Student: The target is a Kazal-like domain-containing protein from Bacteroidota: MNRFFCCLAATLLISCKTAQTDCIDTAKINPEALCTMQFDPVCGCNKQTYSNACLAENAGVTAYTKGACPE

The starting nanobody, numbered sequentially, is: QVQLQESGGGLVQAGGSLRLSCAASGSISSSNYLGWYRQAPGKQRELVAVILDGDAYYADSVKGRFTISRDNAKNTVYLQMDSLRPEDTAVYYCNAYNFAVSGNSYWGQGTQVTVSS

Backbone model:
């Protein structure tokens, strides 16, 4: 039996992508980034509030909206 | 203030497995990225894996071989490393990055992993 058929049968499991979301780009994560301390919050595509856009971008967030995430 | 202490490094044969632990002291919140970075001699430090609020993210070079996990009760982050290769040889650093508080970042002292062929 070819394992490729198991993968194709798991297409219904594609929705179970293990954190393969487009929201976080690991290449952009920079824990040494120098961001201002200005509080100008943004809501990331991962529904996490970041204190400002610089922090969101250096946390790997690929899309965000102005303002804190709704509670 | 967060202090991080790595353990579990050592010498292992290629194809083998190793599990790293990072014990955190101090306050760790849901707004912290917890993760592992590594640095080989003469190379830049690179991301291996991070976990945020139960979601895990991996560098392409380790996908399918390494697994990051967190035990909140023990305030500890783990890196299970399977199918190890000589190119995985590096000092592995635990990192906590708090994106809610001006990007404060804390690092452990590192633990050496050596994979022999």
């Amino acid at each position: 039996m070819n394992r490729f058929f198991c993968c194709l049968a798991a297409t219904l499991l594609i929705s179970c992508k293990t954190a393969q979301t487009d929201c976080i780009d690991t290449a952009k994560i920079n824990p040494e980034a120098l961001c201002t301390m200005q509080f100008d919050p943004v809501c990331g595509c991962n529904k996490q509030t970041y204190s400002n856009a610089c922090l969101a971008e250096n946390a790997g967030v690929t899309a965000y909206t102005k303002g804190a995430c709704p509670e | 203030q967060v202090q991080l202490q790595e353990s579990g490094g050592g010498l292992v044969q290629a194809g083998g497995s190793l599990r790293l632990s990072c014990a955190a002291s101090g306050s760790i919140s849901s707004s912290n990225y917890l993760g592992w970075y590594r640095q080989a001699p003469g190379k830049q430090r690179e991301l291996v894996a991070v976990i945020l609020d139960g979601d895990a993210y991996y560098a392409d070079s380790v996908k399918g071989r390494f697994t990051i996990s967190r035990d909140n009760a023990k305030n500890t982050v783990y890196l299970q490393m399977d199918s190890l290769r000589p190119e995985d040889t590096a000092v592995y650093y635990c990192n906590a990055y708090n994106f809610a508080v001006s990007g404060n970042s804390y690092w452990g002292q590192g633990t050496q992993v050596t994979v022999s062929s």

Tutor: Every structure and outcome here is computed, with no experimental confirmation.

Student: Say we engineer D53N and A100S into the binder. Gain, loss, or no real change?

Tutor: No real predicted change. In CDR2, N53 sits closer to target Q48 than D53 does. In CDR3, alanine and serine at 100 both hydrogen-bond to target S51 through the backbone, which needs no particular side chain. The starting design remains the template, our best so far.

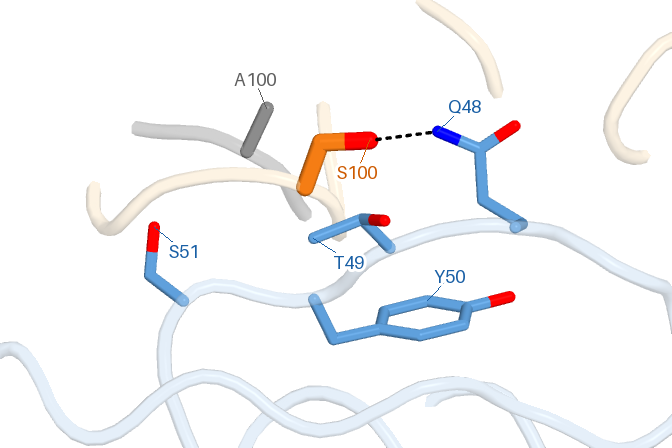
A100S beside target Q48 to S51, with the old side chain gray, the new one orange and target residues blue. Dashes in these pictures mark polar contacts in a single prediction; a bond that most other predictions lack is treated as absent in the text.

Student: How would you describe the impact of Y57H and Y97R?

Tutor: Positive, most likely, and this becomes the template. In CDR2, H57 keeps the tyrosine's contact with target I24 and adds T26. In CDR3, Y97 rests against target P31, whereas R97 hydrogen-bonds to the backbone of P31 and A33. Arginine suits exposed carbonyls, though either replacement could be responsible.

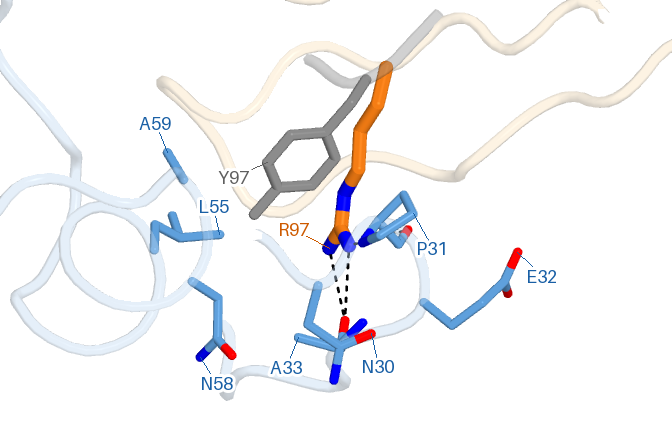
Y97R near target P31 and A33.

Student: Does A100M cost us anything?

Tutor: No, predicted binding holds. Methionine keeps the backbone bonds to target S51 and reaches Y50, while binder L52 loses target A59. Without a net gain, the template stands.

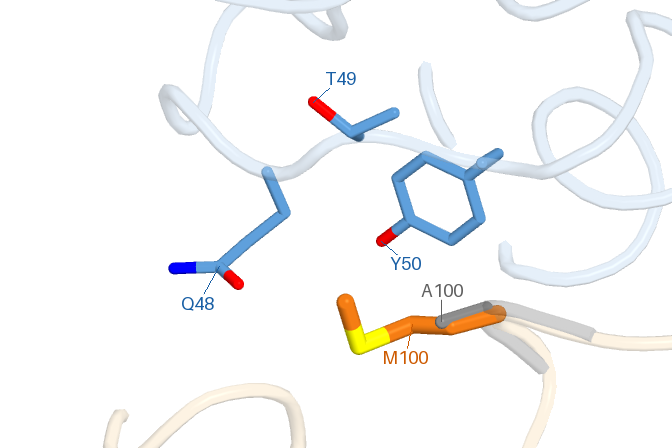
A100M beside target Q48, T49 and Y50.

Student: Suppose we introduce Y33F, R97L and S105F. What happens?

Tutor: A large predicted loss, with no reliable placement of the binder. In the template, CDR1's Y33 touches target I29, while R97 and S105 in CDR3 hydrogen-bond to the backbone of target P31. The new side chains cannot form such bonds, but we cannot separate their effects.

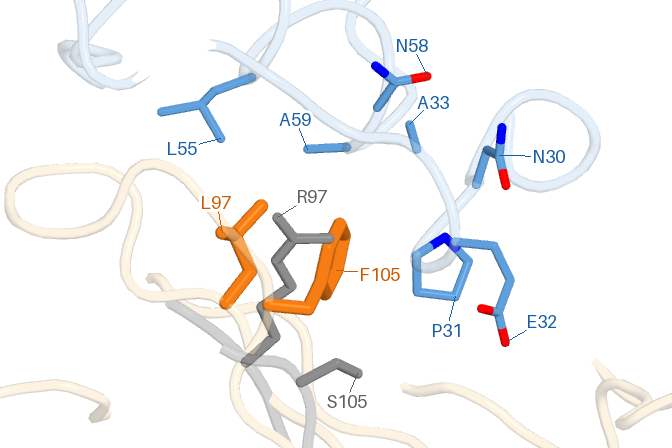
R97L and S105F near target P31, E32 and A33.

Student: What is the impact of N32L, H57W and F99A?

Tutor: Strongly negative, most likely; the model cannot settle on a complex. N32 in CDR1 only grazes the target, and H57 meets target I24 and T26. F99 in CDR3 nestles among target I29, N30, P31, Y50, N58 and A59, so removing its ring is a plausible cause, though not an isolated one.

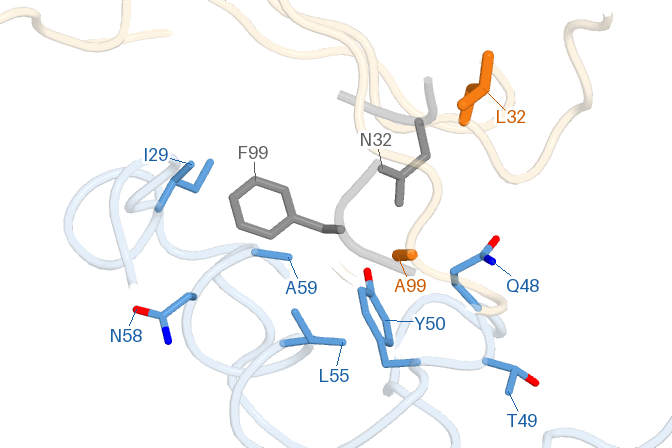
F99A and N32L near target Q48, Y50, N58 and A59.

Student: Do S102Q and S105G cost us anything?

Tutor: Yes, predicted binding falls. In CDR3, Q102 keeps serine's bond to the backbone of target C35 and its contact with M37. G105 gives up the bond to target P31, making the missing hydroxyl the likelier explanation.

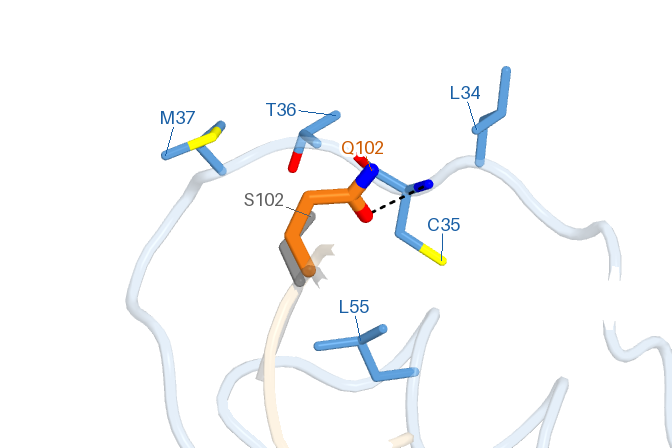
S102Q beside target C35 and M37.

Student: Say we combine F99L with A100M. Gain or loss?

Tutor: A large predicted loss, leaving no trustworthy binding arrangement. A100M alone is neutral on this template, so suspicion falls on F99L. Leucine is hydrophobic too, but probably cannot fill the space between target Y50, N58 and A59 as a flat ring does.

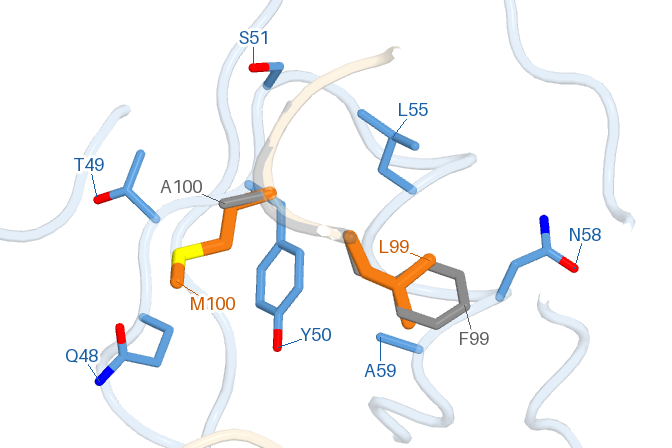
F99L and A100M near target Y50, S51, N58 and A59.

Student: How would you describe R97Y with A100E?

Tutor: Negative, most likely. E100 preserves the backbone bonds to target S51. Y97 trades arginine's bonds to target P31 and A33 for simple contact with P31, and binder S102 loses its bond to target C35. That argues for arginine, although glutamate's charge may also contribute.

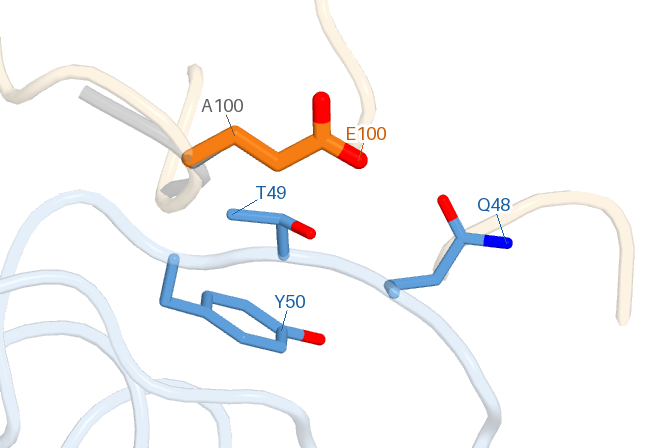
A100E beside target Q48, T49 and Y50.

Student: Does Y33M cost us anything?

Tutor: No, it brings a large predicted gain and becomes the template. Both side chains touch target I29, so the visible changes lie nearby. Binder V50 now meets I29 and binder S31 bonds to target Q48, while binder L52 and D53 lose contacts. Perhaps slender, flexible methionine lets the surfaces settle together better.

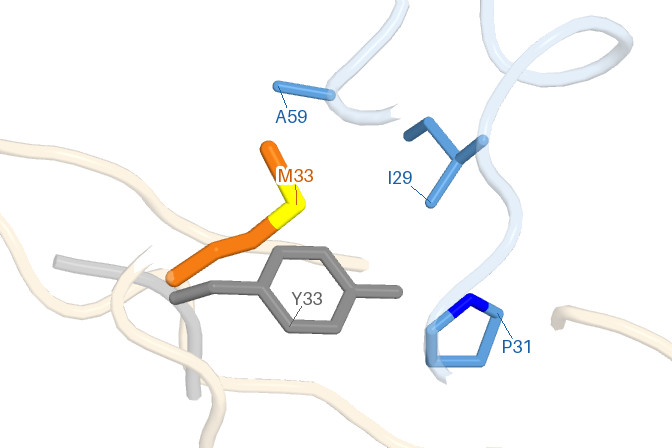
Y33M near target I29, P31 and A59.

Student: Suppose we put D55E and H57Y into CDR2. Any change?

Tutor: No real predicted change, so we keep the template. Neither acid at 55 engages the target steadily, and either ring at 57 lies against target I24. This hints that Y97R matters more than Y57H in their earlier pairing.

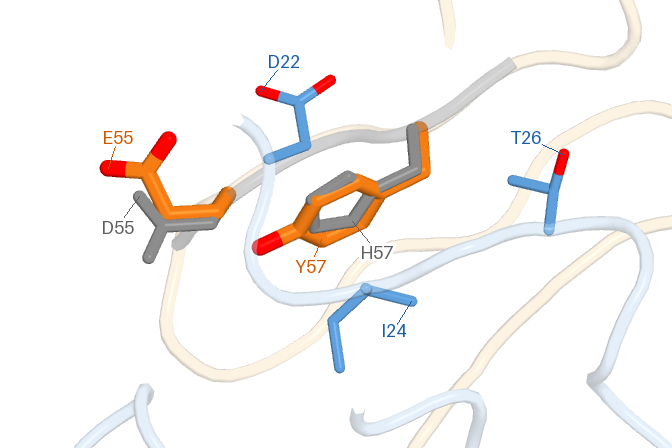
H57Y and D55E near target D22, I24 and T26.

Student: What is the impact of A100M, V101L and S102A?

Tutor: Positive, most likely, and all three enter the template. M100 lies along target Q48 and Y50, with its backbone still bonded to S51. L101, like valine, only skims the target. A102 keeps target M37 and adds L55, nonpolar neighbors that suit a methyl group. Since A100M alone is neutral on an earlier template, no single replacement can claim the gain.

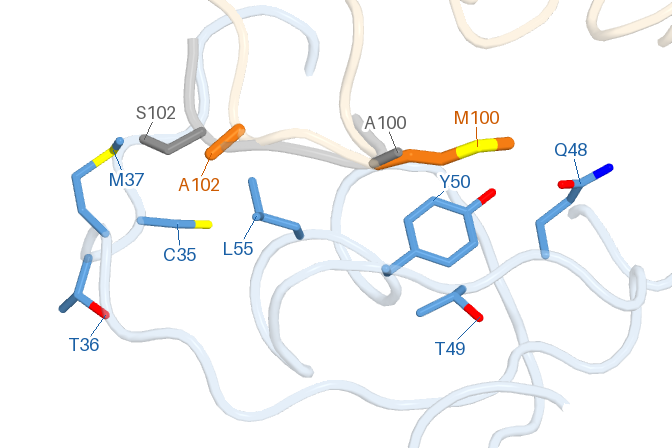
A100M and S102A near target M37, Q48, Y50 and L55.

Student: Does M100L cost us anything?

Tutor: Yes, predicted binding weakens. Leucine has the same partners, target Q48, Y50 and S51, so its own contacts don't explain the drop. Binder F99 loses target N30 and binder A102 loses target M37, suggesting that the branched side chain nudges the loop.

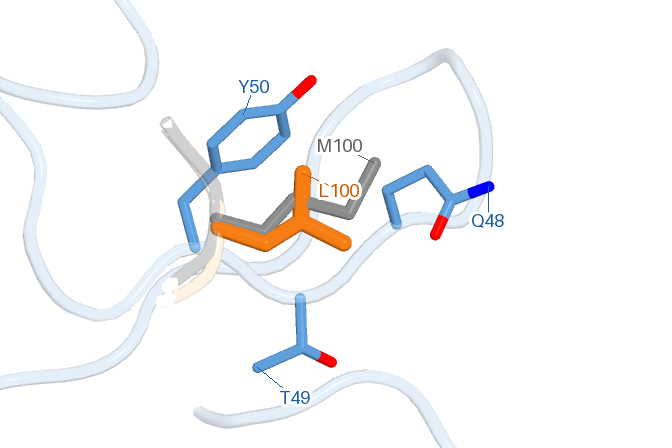
M100L beside target Q48, T49 and Y50.

Student: Say we engineer in Y58Q and F99L. Gain or loss?

Tutor: A large predicted loss. Position 58 in CDR2 only brushes target T26 either way. L99 retains target Y50 and A59 but lets go of N30 and N58, and binder M33 slips from target I29 to A59. Again, the ring at 99 seems important for seating the binder.

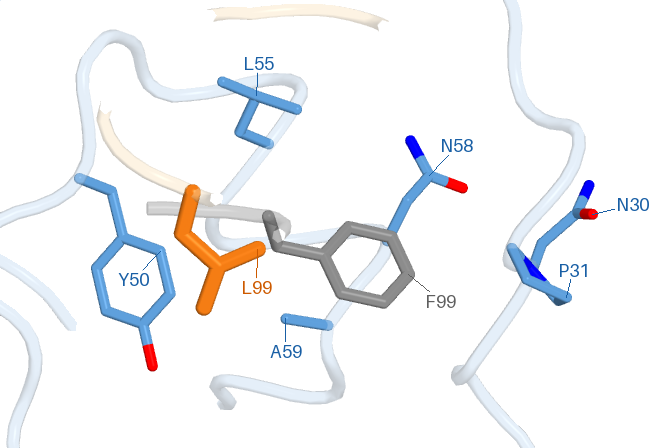
F99L among target N30, Y50, N58 and A59.

Student: How would you describe M33F?

Tutor: Strongly negative, most likely. F33 contacts target A59 instead of I29, and the binder's framework residue L47 loses I29 too. With tyrosine also trailing methionine, a rigid ring appears to fit poorly here.

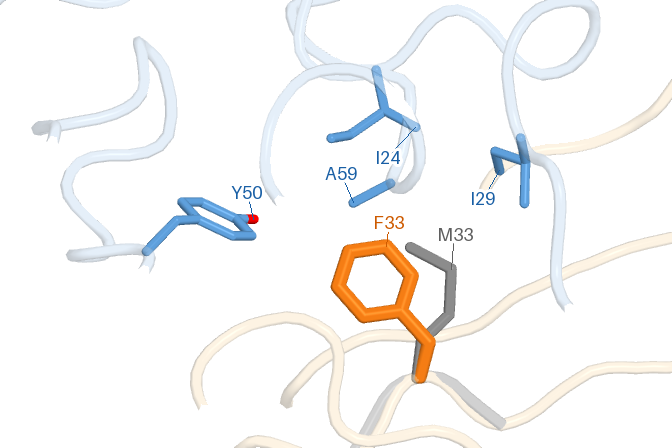
M33F near target I29 and A59.

Student: Do A59Q, F99M and M100K in the binder cost us anything?

Tutor: Yes, predicted binding drops sharply. CDR2 position 59 has no stable contact either way. M99 keeps target Y50 but loses N30, N58 and A59, while K100 no longer lies against target Q48 and Y50. A new salt bridge from binder R45 to target E32 apparently cannot compensate.

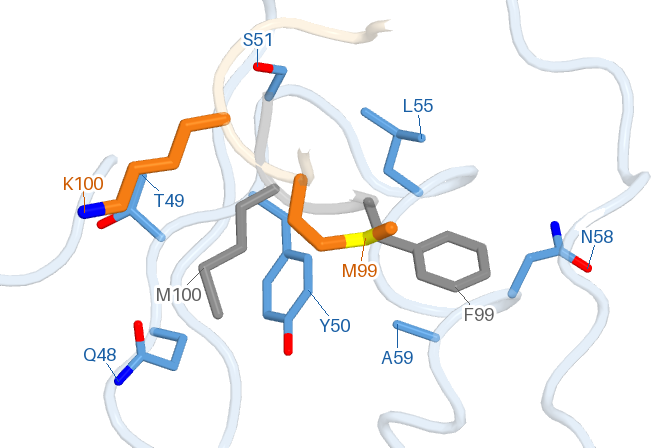
F99M and M100K near target Q48, Y50, N58 and A59.

Student: Suppose we make M33L, H57Y and A102G. What happens?

Tutor: A large predicted loss. L33 moves from target I29 to A59, as phenylalanine does. Y57 still meets target I24, while G102 loses target L55 and scarcely reaches M37. Binder F99 also loses target N30 and N58. H57Y looks harmless in an earlier step, so positions 33 and 102 are the likelier causes.

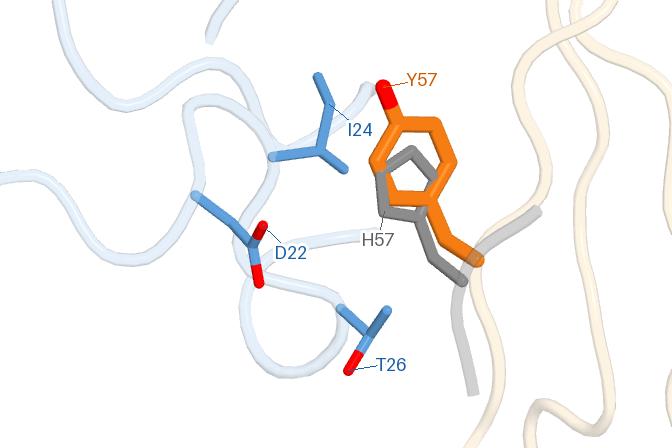
H57Y near target D22, I24 and T26.

Student: Which design is best overall?

Tutor: The one carrying Y33M, Y57H, Y97R, A100M, V101L and S102A, with a confidently modelled interface and far better predicted binding than the start: QVQLQESGGGLVQAGGSLRLSCAASGSISSSNMLGWYRQAPGKQRELVAVILDGDAHYADSVKGRFTISRDNAKNTVYLQMDSLRPEDTAVYYCNARNFMLAGNSYWGQGTQVTVSS

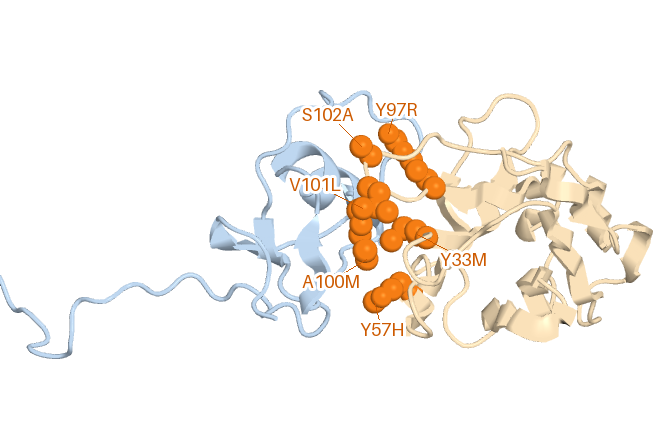
The final complex, with the target pale blue, the binder pale orange and side chains that differ from the start as orange spheres.

Student: What does this target want from a binder?

Tutor: The predictions favor flexible methionine at 33 against target I29, and phenylalanine at 99 among target N30, Y50, N58 and A59. They favor hydrogen-bond donors, R97 and S105, facing the backbone around target P31. Position 100 bonds to target S51 through its backbone, with methionine preferred over leucine, and alanine at 102 fits against target M37 and L55. Either histidine or tyrosine serves at 57.

The framework adds Y37 against target P31, L47 against T26 and I29, and W107 against P31 and E32, though no step varies these. The predictions argue against rings at 33 and, less directly because other replacements accompany them, against leucine at 33, losing the ring at 99, losing the donors at 97 and 105, and glycine at 102.